# A nanobody against ribonuclease P protein

The surface we are looking at runs from the end of a helix, through a short loop and onto neighboring strands, with greasy side chains, exposed backbone and charges at the rim. It belongs to the ribonuclease P protein component of a Flavobacteriales bacterium, and our binder is a nanobody. Every structure and binding effect here is a prediction; nothing has been measured.

The target: MSKHTFGKSHRLKSKKQIEWLFVEGNSFIEFPLRVVWLCTEATESSVQIAFSISKKSLPKAVHRNHVKRLLRDSYRRQNQALKSMVHEKGKQLQMMFIFLDKQLWKYHDLDNKISVTLKRLQEEL

The starting nanobody: QVQLQESGGGLVQPGGSLRLSCAASGFTESIFLFRWYRQAPGEEREFVAFIDLILDITNYADSVKGRFTISRDNGKNTLYLQMNSLKPEDTAVYFCVANDKDNNKSWGQGTQVTVSS

Numbering is sequential along each chain, not an antibody scheme. Each candidate mutates the incumbent, the best design so far, and is compared with it.

## 1. K105L

We begin in the binder's CDR3 with K105L, and computed binding goes down. The lysine only grazes target E24, G25 and N26, yet leucine leaves no reliable pose. This polar edge may favor a charged side chain. We keep the starting design.

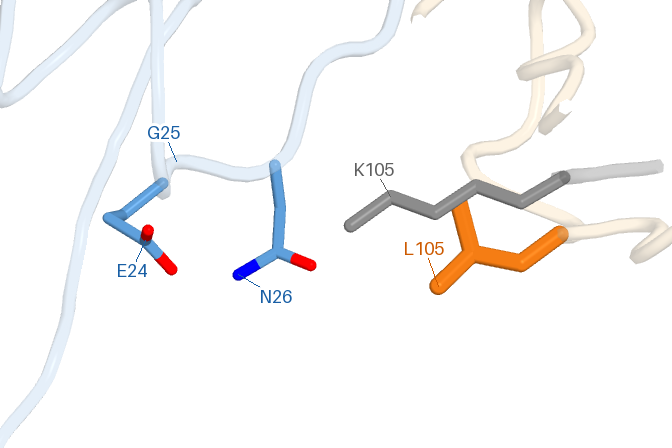
K105L near target E24, G25 and N26, with the old side chain gray, the new one orange and target residues blue. Dashes in these pictures mark polar contacts in a single prediction; the discussion ignores those that don't recur across predictions.

## 2. D102S

With D102S, also in CDR3, computed binding goes down. Aspartate forms a salt bridge with target R120, whereas the shorter, neutral serine merely brushes R120 and F28. Losing the charge pair is the likely cost, and D102 stays.

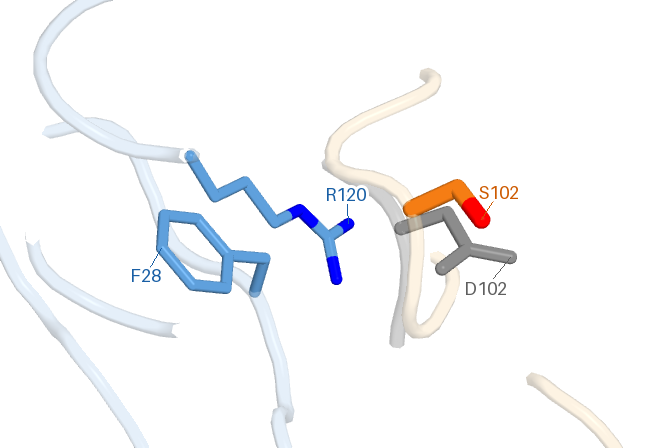
D102S beside target F28 and R120.

## 3. R35Y and F50V

Pair R35Y in CDR1 with F50V in CDR2, and computed binding holds about level. Arginine's hydrogen bonds to the backbone of target F22, V23 and G25 give way to tyrosine's faint touch on F22. Phenylalanine rests against F22 and V23, while valine makes no lasting contact. These losses don't explain a tie. The incumbent stands.

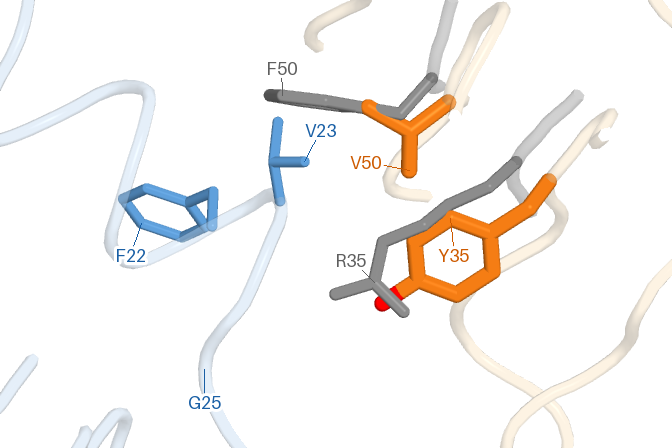
R35Y and F50V with target F22, V23 and G25.

## 4. K101W

K101W, in CDR3, sends computed binding sharply down. Lysine lies against target I29, and their backbones share a hydrogen bond. With tryptophan, no dependable pose emerges, perhaps because its rigid rings crowd that pairing. We discard it.

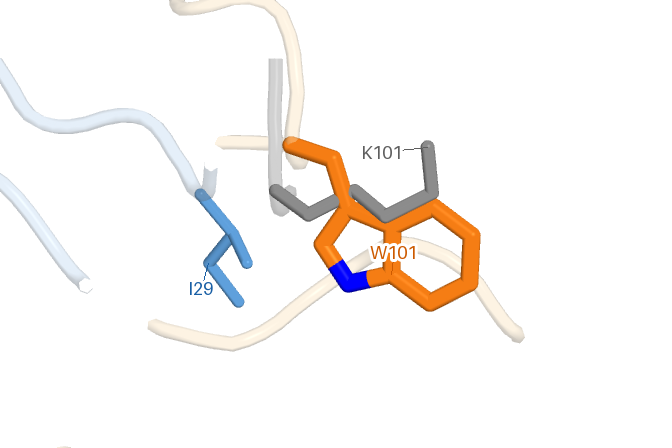
K101W beside target I29.

## 5. I57R

For I57R, in CDR2, computed binding goes up. Neither side chain touches the target consistently, and binder Y37 loses its hydrogen bond to the backbone of target V23, so the contacts offer no explanation. This becomes the incumbent.

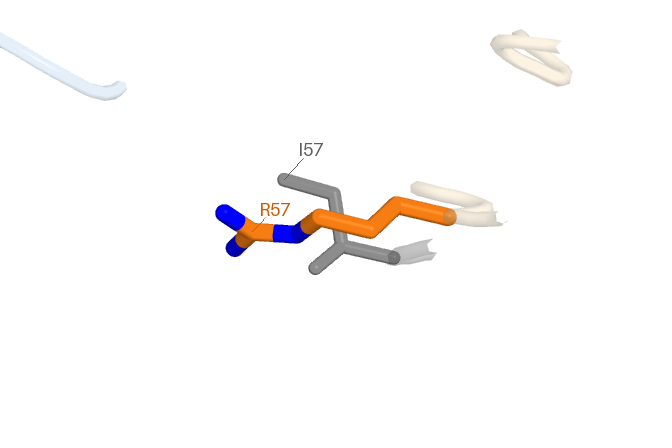
I57R, with no target residue close enough to draw.

## 6. S30N and K101Y

Now S30N in CDR1 joins K101Y, and computed binding goes far down. Binder position 30 stays clear of the target, and tyrosine preserves both the backbone bond and the packing with target I29. The contacts don't account for the drop, and we cannot blame either mutation alone. Neither is kept.

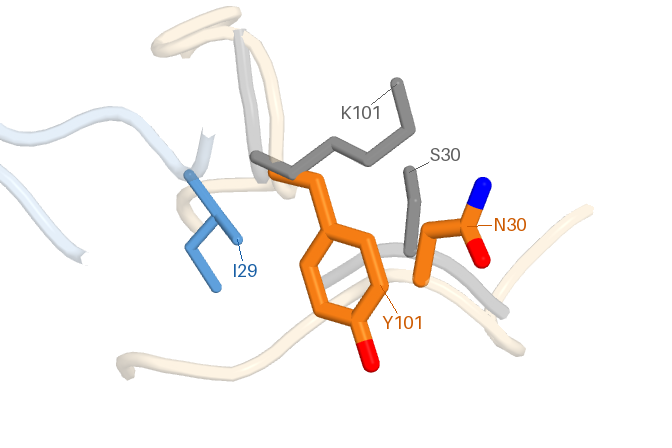
S30N and K101Y with target I29.

## 7. L55D and D56Y

L55D and D56Y come together in CDR2, and computed binding goes steeply down. Leucine nestles against target F22 and I98, while binder D56 forms a salt bridge with target K56. The candidate has no trustworthy pose. A charge on a greasy patch could hurt, as could a broken charge pair. We drop both.

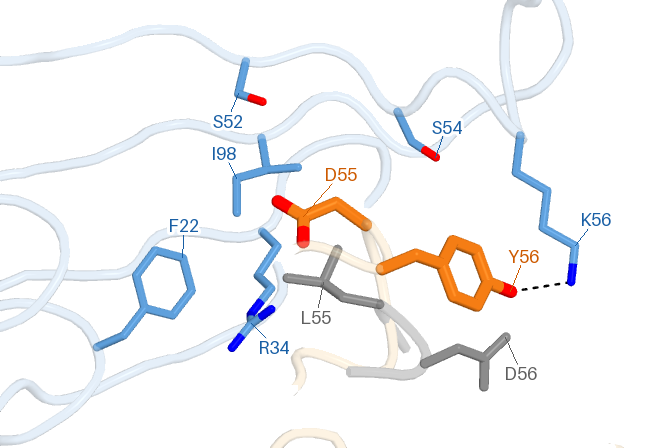
L55D and D56Y among target F22, R34, S52, S54, K56 and I98.

## 8. K101R

Under K101R, computed binding goes down. Arginine retains the charge and both interactions with target I29, but binder N103 loses its hydrogen bond to target N26. Bulkier side chains here may unsettle the loop, which would fit the aromatic variants too. Lysine remains.

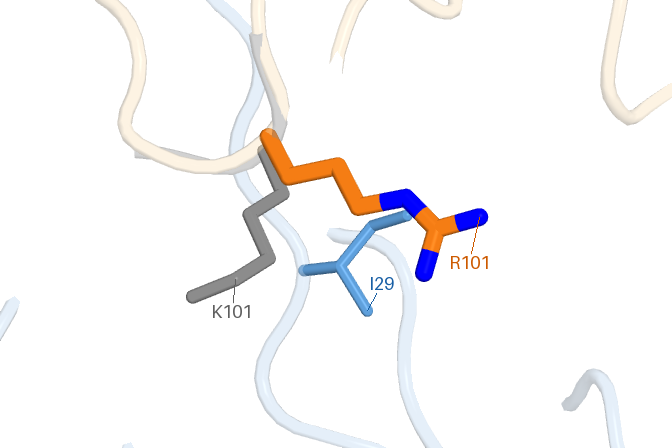
K101R beside target I29.

## 9. F32I

Take F32I, in CDR1: computed binding goes up. Phenylalanine presses on target S27, I29 and R34, and isoleucine only skims them. Lighter contact doesn't itself explain a gain, though a smaller hydrophobic group may relieve crowding. We carry I32 forward alongside R57.

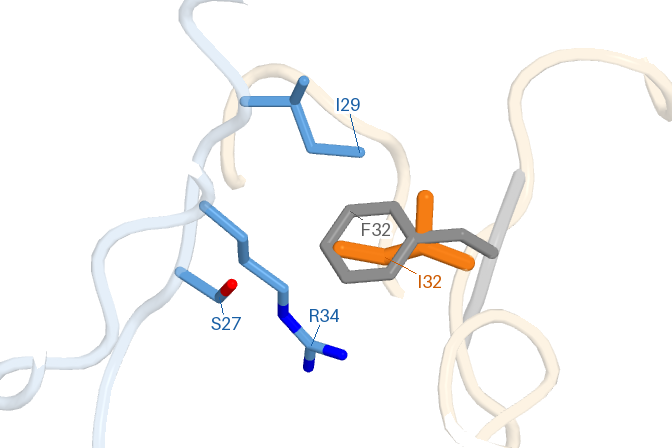
F32I with target S27, I29 and R34.

## 10. R35S

R35S brings computed binding down. Arginine's hydrogen bonds to the backbone of target F22, V23 and G25 vanish, and serine makes no stable contact, presumably for lack of reach. Given the earlier tie involving tyrosine, size may matter as well as bonding. R35 stays.

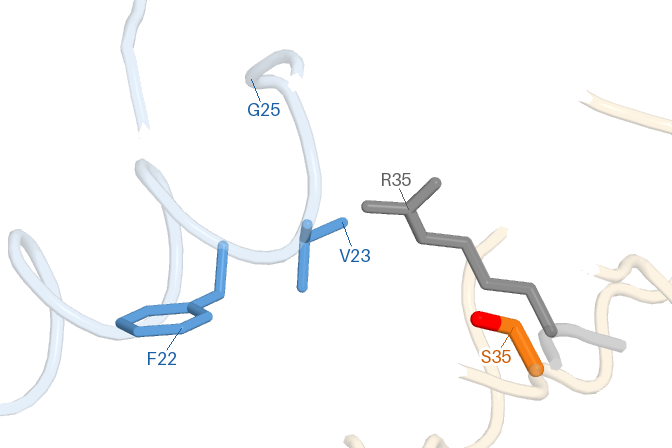
R35S facing target F22, V23 and G25.

## 11. E29S and F50Y

When E29S in CDR1 accompanies F50Y, computed binding goes up. Binder position 29 has no persistent contact either way, and tyrosine covers target F22 and V23 as phenylalanine does. Elsewhere, binder I32 settles onto target S27 and I29, and binder R35 onto V23, while binder N103 stops leaning on N26. Snugger seating may be the reason, but we cannot divide the credit. Both mutations enter the incumbent.

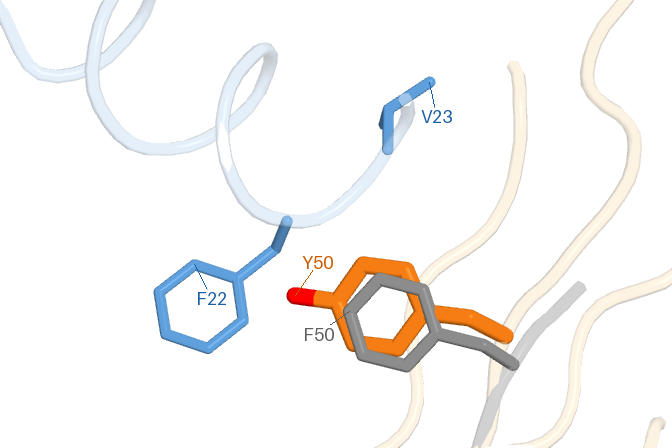
F50Y beside target F22 and V23.

## 12. D100Q

With D100Q, in CDR3, computed binding goes down a long way. Both residues just graze target S27. However, binder R35 loses its packing on target V23, and binder N103 its packing and hydrogen bond with target W37. Aspartate may be holding the loop in shape. We retain it.

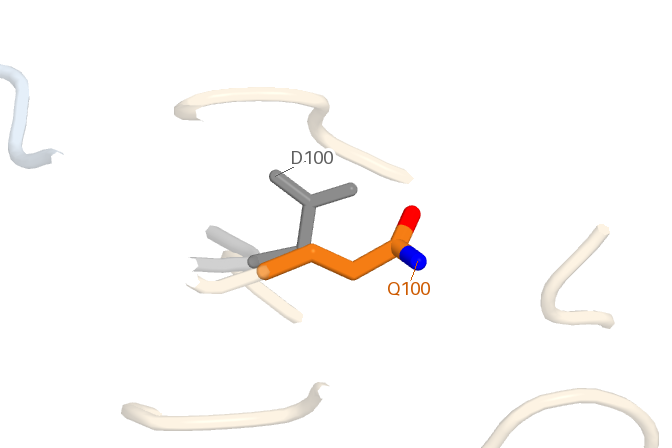
D100Q, with no target residue near enough to show.

## 13. I32W

I32W drives computed binding far down. Isoleucine sits against target S27 and I29; tryptophan yields no convincing pose. Isoleucine now leads both aromatics, suggesting that room here is limited. The incumbent is unchanged.

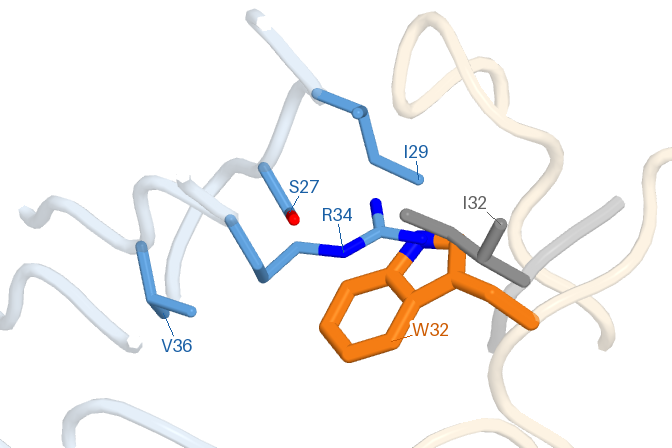
I32W among target S27, I29, R34 and V36.

## 14. R35G

For R35G, computed binding goes down heavily. Glycine gives up arginine's bonds to the target backbone and its packing on V23. Binder I32 also lifts off target S27 and I29, and binder N99 loses its bond to the S27 backbone, although binder N103 regains packing on N26. Removing the side chain seems to loosen the wider interface. We keep arginine.

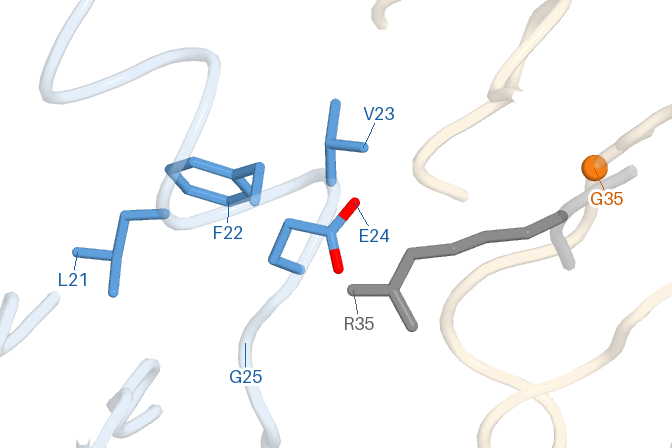
R35G with target L21, F22, V23, E24 and G25.

## 15. N103H

N103H, in CDR3, takes computed binding sharply down. Asparagine lies against target S27, F28, W37 and E124, hydrogen-bonding to W37, E124 and the S27 backbone. Histidine preserves the backbone-to-backbone bond with S27, the E124 bond and the packing on W37 and E124, but nothing else. Binder I32 and N99 also lose their hold on S27, and binder R35 its packing on V23. The ring probably fits this network less well than a compact amide. N103 stays.

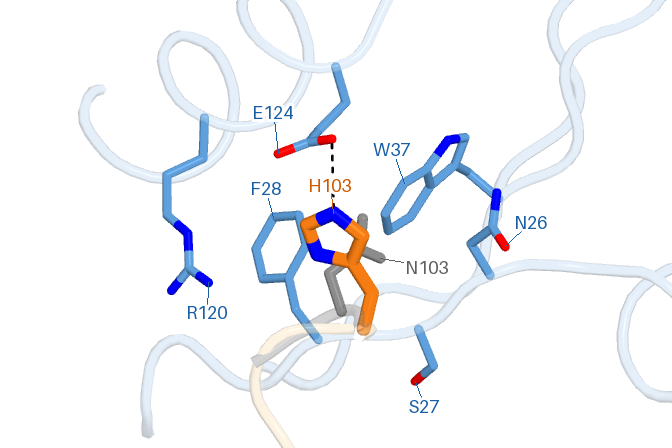
N103H among target N26, S27, F28, W37, R120 and E124.

## What this target wants

The best design carries E29S, F32I, F50Y and I57R. Its computed binding is far above the start, and its interface is confidently predicted.

Its sequence: QVQLQESGGGLVQPGGSLRLSCAASGFTSSIILFRWYRQAPGEEREFVAYIDLILDRTNYADSVKGRFTISRDNGKNTLYLQMNSLKPEDTAVYFCVANDKDNNKSWGQGTQVTVSS

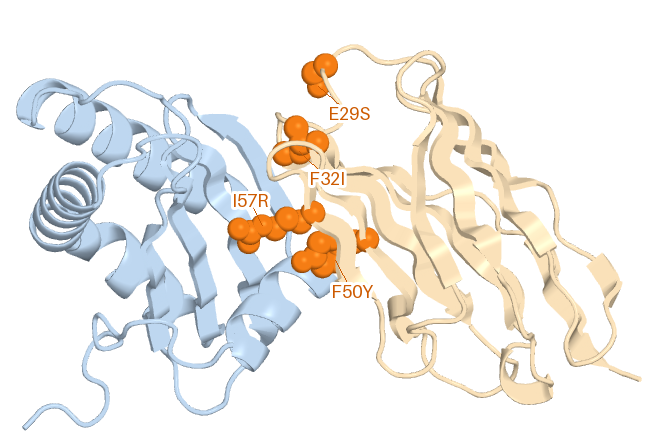
The final complex, target pale blue and binder pale orange, with side chains that differ from the start as orange spheres.

The predictions favor hydrophobic cover over target F22, V23, I98 and L100, supplied by binder F47, Y50, I54 and L55, and a modest, branched side chain at binder 32. They favor long hydrogen-bond donors near the target's helix end: binder R35 and K105, joined by Y37, whose bond is present again in this model.

Along the target strand, they favor binder K101 pairing with I29 and a compact N103 bonding to S27, W37 and E124. Binder D52 and D56 meet the positive charges of target R34 and K56. Aspartate is also preferred at binder 100 and 102, although D102 now engages target R120 through a backbone hydrogen bond. R57 and S29 come along without any steady contact.

The predictions argue against bulky rings at binder 32, 101 and 103, tiny side chains at 35, leucine at 105, and replacing L55 and D56 together with aspartate and tyrosine.